The target was a VOC domain-containing protein from Microbacteriaceae.

Target sequence: MKPTYIYLPTDDLARSSRYYRETLGLEEAWREGDDTVAFAVPGGGLQLMLSTAPGAQGVMYLVPSVQQFLDSRHAITVVSPPEAIPGGVVVGLEDVSGNAFYVFDQVDPEAPAGS

Starting nanobody (VHH) sequence: QVQLQESGGGLVQAGGSLRLSCAASGTIDDLSVVGWYRQAPGKEREFVATIISDDFPFYADSVKGRFTISRDNAKNTVYLQMNSLKPEDTAVYYCAVRIPYLSYDVYWGQGTQVTVSS

In silico complex, binder last:
Amino acid sequence: MKPTYIYLPTDDLARSSRYYRETLGLEEAWREGDDTVAFAVPGGGLQLMLSTAPGAQGVMYLVPSVQQFLDSRHAITVVSPPEAIPGGVVVGLEDVSGNAFYVFDQVDPEAPAGS
Amino acid sequence: QVQLQESGGGLVQAGGSLRLSCAASGTIDDLSVVGWYRQAPGKEREFVATIISDDFPFYADSVKGRFTISRDNAKNTVYLQMNSLKPEDTAVYYCAVRIPYLSYDVYWGQGTQVTVSS
């Protein structure tokens, strides 16, 4: 599994984007509609994903298949069921201490976001 | 806009090897996911392999241990080394590029035919 994004929920995308761009001096990497902005992090490797979609803050890990990941492991707590995202599926998880994290795949490059 | 061109397909006997290349005509972002997909006649397109950077390849179970994906950022090219080929690997192979999670930014190549004879 590869850490790809850190999910950072926000009620006000414009204000949060200004903070990361102007106060922290990070470079904007991409935008998706009116609800999501990604920022590059010094040192590379992963990006910050600011989004108005609900959910806890957490690392998003890219895996070969969400289904395969869940099928091959025991004692995983699912807190948000698998949902369609662009290019694949994401699932919300929780560790034994209650920390949220996400696992997602990109198996279907033309898959639309969920309805 | 990125244009992708696959090459390296052809006819090979079972047990043989082929190396596919996917050359991009535009800049591919370091975070971009580049993947190989295949479609046999009468079947749905299926996932074969993806790579994000040159360190994190992902494979379908059906090809794991036989196929190797690699990426040369200096040449803006992605490769698929296919070993121990089987007749079941016969398909048109496509490369695609996307940024993870971003909708509307998927680019496909035109495909290259791979035929594995018994």

All structures and outcomes described here were predicted computationally, and none was tested by experiment.

## Candidate 1: Y104S

The substitution Y104S, in the binder's CDR3, was predicted to strengthen binding and gave the current lead. Tyrosine and serine alike only grazed target Glu32, while binder Phe47 lost its contact with target Val107. These contacts did not explain the gain.

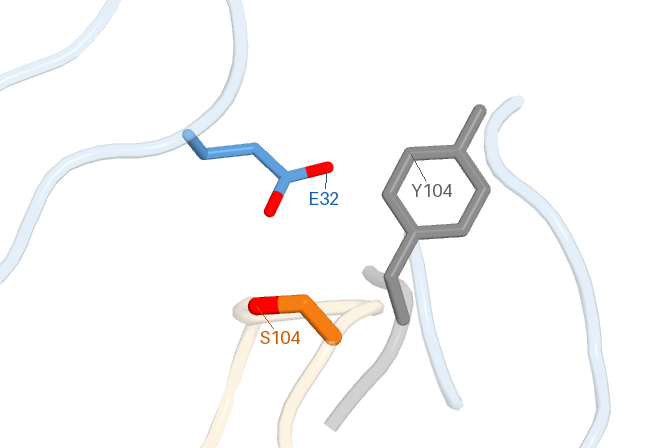
Y104S is shown beside target Glu32, with the old side chain gray, the new one orange and the target blue. In every panel, a dashed line is a polar contact in that particular model; the text goes by what most predictions agree on, which may be fewer bonds.

## Candidate 2: I52T+P100V+Y101I

Combining I52T in CDR2 with P100V+Y101I in CDR3 made predicted binding far weaker. In the current lead, binder Ile52 rested on target Lys2 and Leu62, Pro100 on a patch including target Tyr5 and Phe104, and Tyr101 on target Trp30, Met49, Met60, Ile85 and Pro86. The candidate could not be placed reliably, and no single substitution could be blamed.

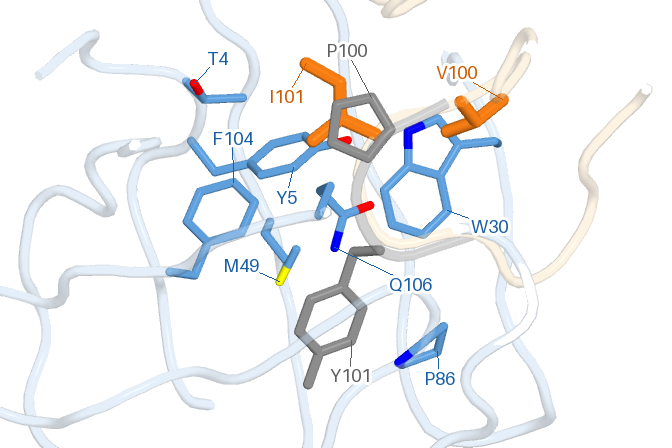
P100V+Y101I is overlaid on the earlier pose near target Tyr5, Trp30, Met49 and Phe104.

## Candidate 3: Y101W

Y101W in CDR3 was computed to be unfavorable. Binder Tyr101 had occupied the target's hydrophobic patch around Met49 and hydrogen-bonded through its backbone to target Gln106. The larger indole may not have fitted, although the model gave no trustworthy pose to confirm this.

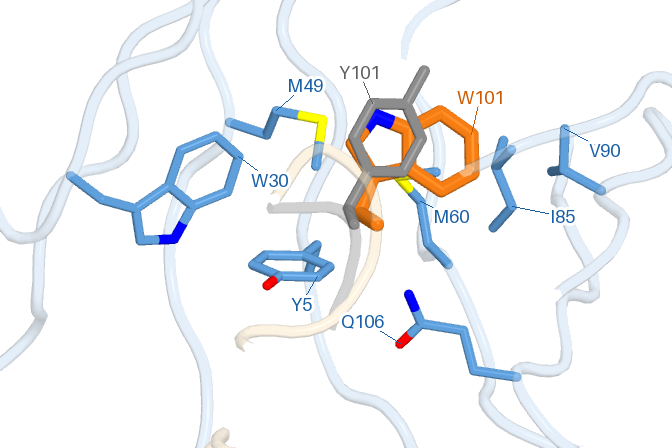
Y101W is shown among target Trp30, Met49, Met60 and Ile85.

## Candidate 4: S103W

With S103W in CDR3, predicted binding was weaker. The serine had hydrogen-bonded to target Glu32 through both backbone and side chain, and had touched target Pro86. Tryptophan lacks that hydroxyl, but its placement was too uncertain to establish a cause.

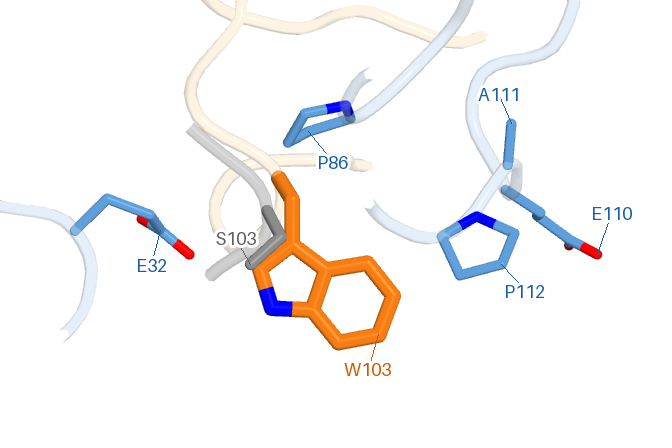
S103W is shown near target Glu32, Pro86 and Glu110.

## Candidate 5: Y101P

Y101P in CDR3 was computed to be favorable and was carried forward. Proline kept only the contact with target Trp30, giving up the rest of the hydrophobic patch. Binder Arg98 gained contacts with target Pro86 and Gly87 but lost its hydrogen bond to target Gln106. Because proline restricts the backbone, the benefit may have come from loop shape.

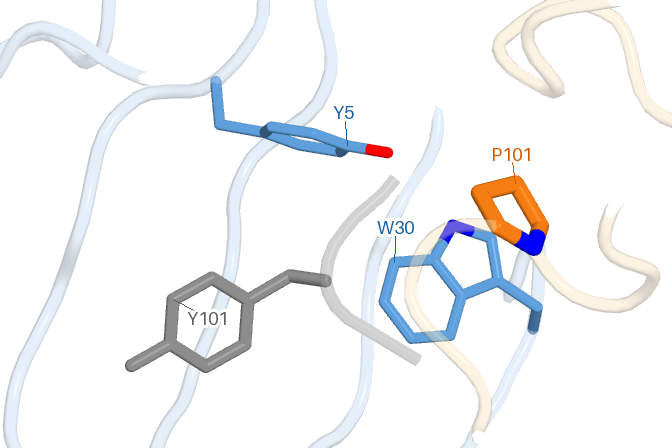
Y101P is shown by target Tyr5 and Trp30, with the old binder overlaid on the new pose.

## Candidate 6: L102T

L102T in CDR3 was predicted to weaken binding. Leucine had lain against target Tyr5 and Gln106, whereas threonine touched target Phe104 and made a backbone hydrogen bond to Gln106. Binder Leu31 also lost contact with target Thr4 and Tyr5. A smaller, polar side chain probably suited this aromatic surface less well.

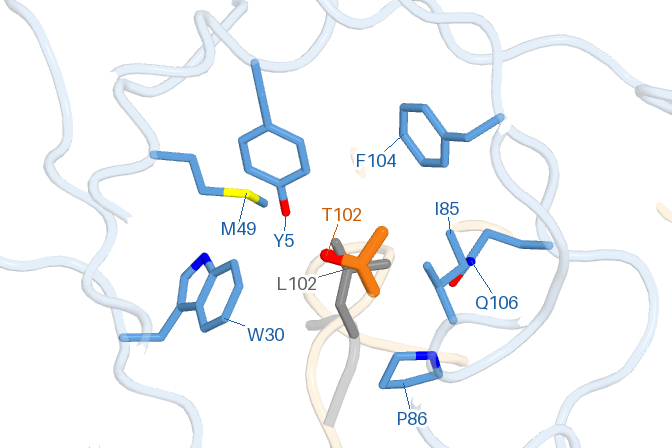
L102T is shown with target Tyr5, Phe104 and Gln106.

## Candidate 7: R98G+L102G+S103A

The CDR3 combination R98G+L102G+S103A was computed to be strongly unfavorable, and no dependable pose emerged. It removed the arginine that hydrogen-bonded to the backbone of target Pro109 and Ala111, and the leucine that covered target Tyr5. Binder Ser103 by then hardly reached the target. Lost contacts and the flexibility of two glycines could both have contributed.

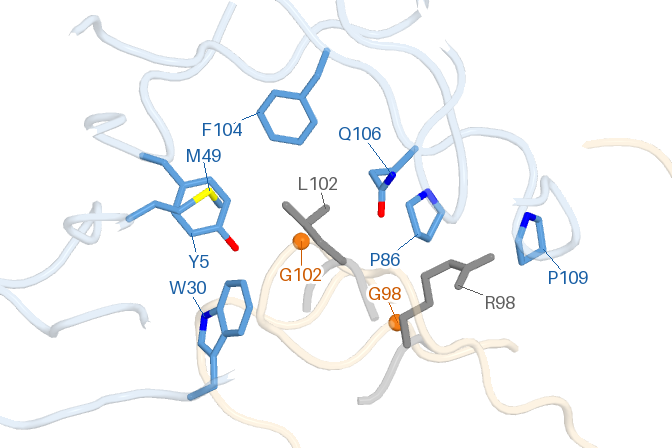
R98G+L102G is overlaid on the earlier pose near target Tyr5, Pro86, Gln106 and Pro109.

## Candidate 8: S103V

Predicted binding was weaker with S103V in CDR3. Serine had only skimmed target Glu32 and Pro86, and valine settled against target Trp30. However, binder Leu31 lost contact with target Thr4, Tyr5 and Leu46, so the local gain may have cost packing in CDR1.

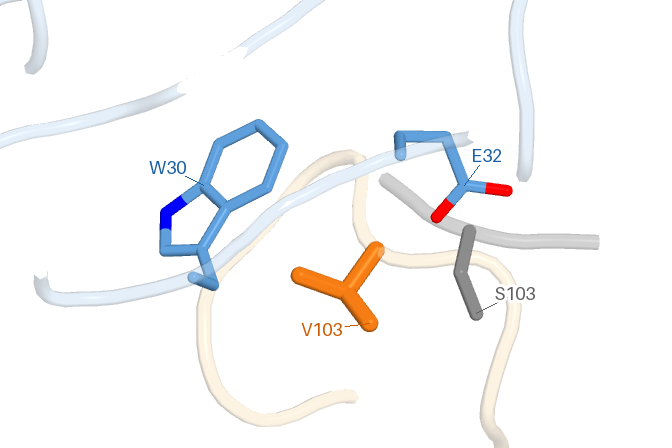
S103V is shown beside target Trp30 and Glu32.

## Candidate 9: L31V+R98Q+L102G

L31V in CDR1, together with R98Q+L102G in CDR3, was predicted to weaken binding greatly. All three shortened side chains that had engaged the target, including binder Leu31 on target Thr4, Tyr5, Leu46 and Gln47. The new complex was too uncertain to interpret. As in candidate 7, binder Arg98 and Leu102 changed together, so their effects could not be separated.

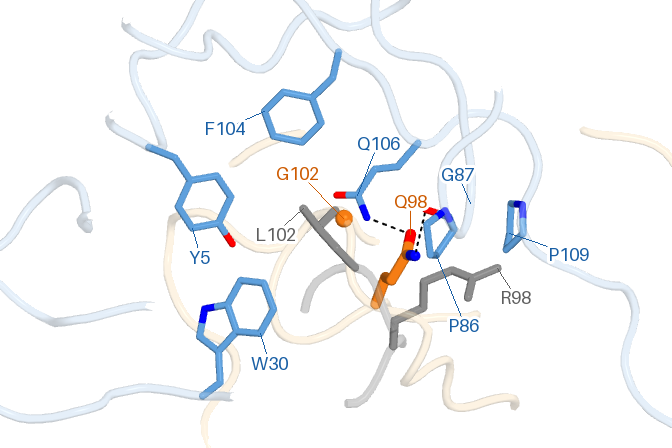
R98Q+L102G is shown with target Tyr5, Pro86, Gly87 and Pro109.

## Candidate 10: V33M

V33M in CDR1 left predicted binding about the same and was not kept. Methionine preserved valine's contact with target Gln106 and also reached target Pro109. Losses elsewhere, such as binder Ile52 leaving target Lys2, may have offset the longer reach.

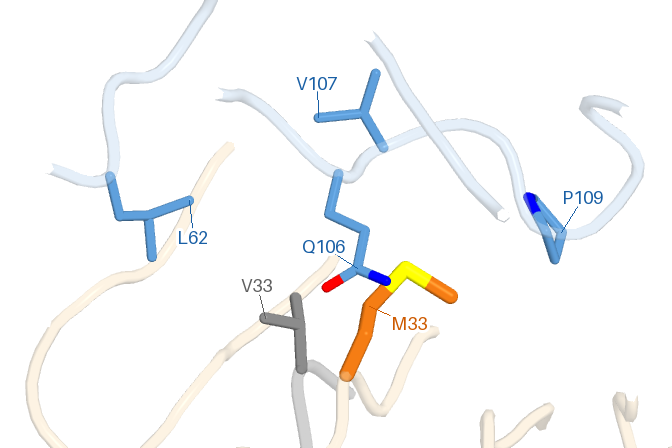
V33M is shown near target Gln106, Val107 and Pro109.

## Candidate 11: D29V+L31N+F56Y

D29V+L31N in CDR1 with F56Y in CDR2 was computed to be roughly neutral, so the current lead stayed. Binder position 29 remained peripheral. Asn31 added hydrogen bonds to target Gln47 and the Gly45 backbone, and Tyr56 to the backbone of target Met1 and Leu62. Polar groups must shed water to form such bonds, which may have cancelled the benefit.

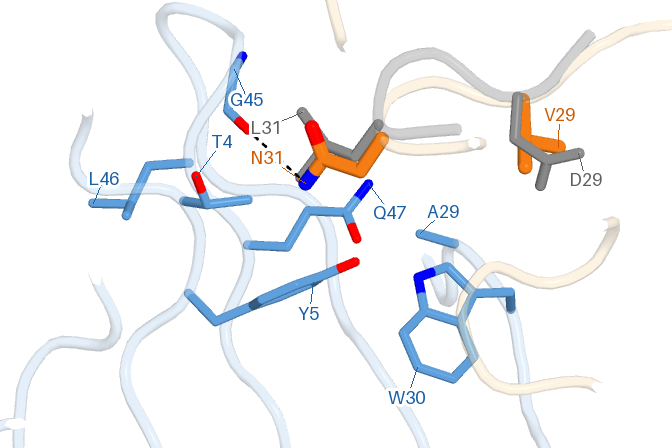
D29V+L31N is shown with target Tyr5, Ala29, Gly45 and Gln47.

## Candidate 12: P101V

P101V in CDR3 made predicted binding weaker. Proline had touched target Trp30, while valine met target Tyr5, Phe104 and Gln106 and formed a backbone hydrogen bond to Tyr5. Binder Leu102 lost its contact with target Gln106. The result suggested that proline's backbone constraint mattered more than the added contacts.

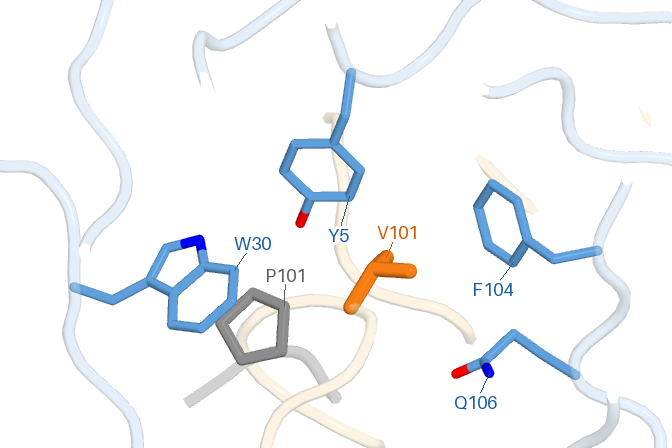
P101V is shown among target Tyr5, Trp30, Phe104 and Gln106.

## Candidate 13: D54N

Predicted binding was essentially unchanged by D54N in CDR2, which was not retained. Neither aspartate nor asparagine held a persistent contact with the target, so the charge here appeared to matter little.

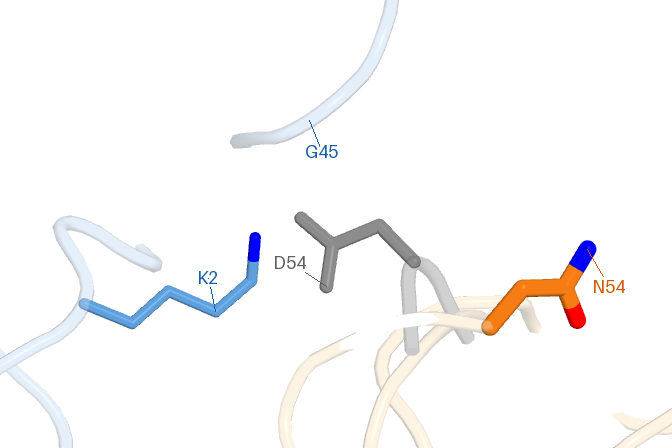
D54N is shown with target Lys2 and Gly45.

## Candidate 14: L102F

L102F in CDR3 was predicted to strengthen binding and joined the current lead. Where leucine had touched target Tyr5 and Gln106, phenylalanine nestled among target Tyr5, Trp30, Met49, Ile85 and Phe104. It reclaimed much of the patch once covered by binder Tyr101. Together with the threonine result, this suggested a preference for a large, nonpolar ring.

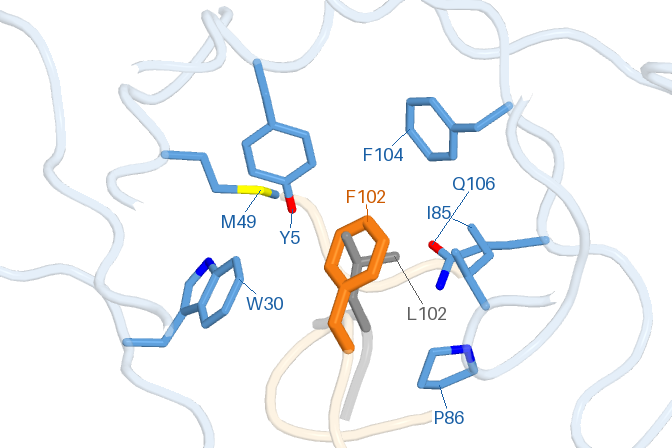
L102F is shown among target Tyr5, Trp30, Met49, Ile85 and Phe104.

## Candidate 15: V34M+S53D+P100G

V34M+S53D+P100G, one substitution in each CDR, was computed to be favorable, and all three were kept. Binder Ser53 had no lasting target contact, whereas Asp53 formed a salt bridge with target Lys2. Gly100 largely gave up proline's contact with target Trp30, and binder position 34 stayed off the interface. The charge pair was a plausible contributor, but it was not tested alone.

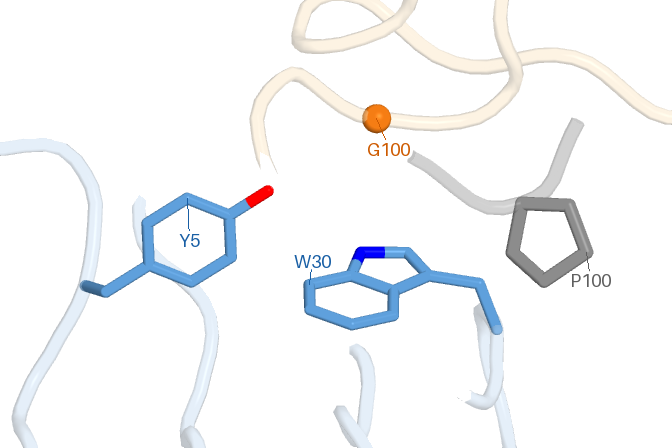
P100G is shown by target Tyr5 and Trp30, with the old binder overlaid on the new pose.

## Candidate 16: D55E+R98S+S104G

With D55E in CDR2 and R98S+S104G in CDR3, predicted binding was much weaker. Binder Glu55 lost aspartate's salt bridge to target Lys2, and Ser98 lost arginine's contacts with target Pro86 and Gln106. Gly104 kept the backbone hydrogen bond to target Glu32 but lacked the one from serine's hydroxyl. Any of these losses could have contributed.

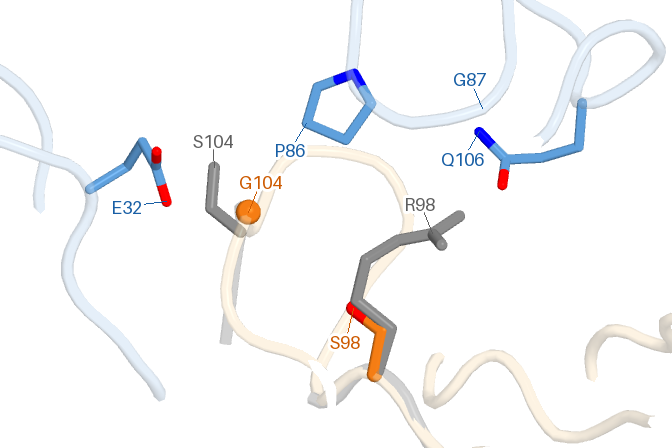
R98S+S104G is shown with target Glu32, Pro86 and Gln106.

## Candidate 17: D53Y+F58Y+S103Y

D53Y+F58Y in CDR2 with S103Y in CDR3 was predicted to strengthen binding and became the current lead. Binder Tyr53 lay against target Lys2, Gly45 and Leu62, hydrogen-bonding to target Thr4 and the Gly45 backbone. Tyr58 packed less broadly than phenylalanine but bonded to the backbone of target Val63. Tyr103 extended serine's contact with target Trp30 to Arg31. Together, these gains apparently outweighed losing the salt bridges from binder Asp53 and Asp55 to target Lys2.

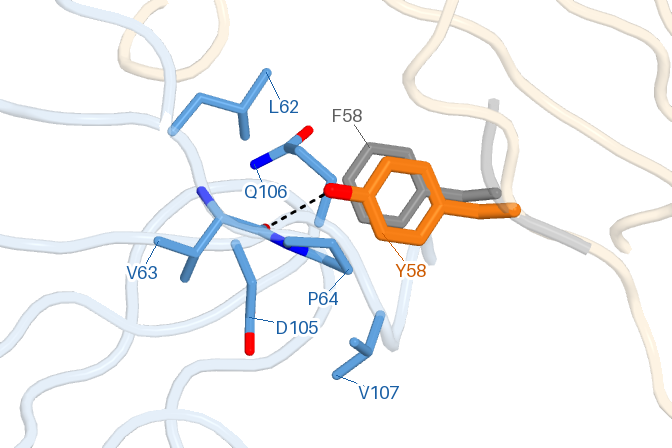
F58Y is shown near target Leu62, Val63, Pro64 and Val107.

## The resulting design and the target's preferences

Candidate 17 was the best design overall, with a confidently modelled interface and far stronger predicted binding than the start. It carried V34M+S53Y+F58Y+P100G+Y101P+L102F+S103Y+Y104S.

Final sequence: QVQLQESGGGLVQAGGSLRLSCAASGTIDDLSVMGWYRQAPGKEREFVATIIYDDFPYYADSVKGRFTISRDNAKNTVYLQMNSLKPEDTAVYYCAVRIGPFYSDVYWGQGTQVTVSS

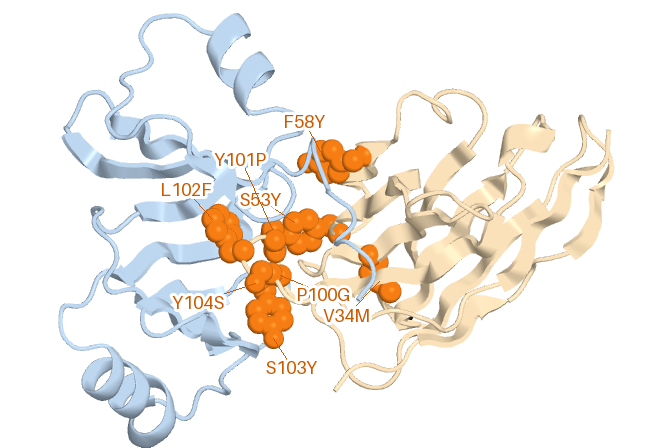
The final complex is shown with the target pale blue, the binder pale orange and the substituted side chains as orange spheres.

The predictions favored a large aromatic at binder position 102, filling the hydrophobic patch around target Tyr5, Trp30, Met49, Ile85 and Phe104, with proline beside it at 101. Nearby, binder Ser104 hydrogen-bonded to target Glu32, Tyr103 covered target Trp30 and Arg31, and Arg98 reached target Pro86 and Gln106. Outside CDR3, binder Leu31 packed near target Tyr5, while aromatics at 53, 56 and 58 covered target Lys2 and Leu62 to Pro64. The three new tyrosines were supported only as a group.

The predictions disfavored threonine at binder position 102, valine or tryptophan at 101 and 103 in the loops where they were tried, and every combination that removed Arg98 or put glycine at 102. Extra contacts or hydrogen bonds alone did not ensure stronger predicted binding.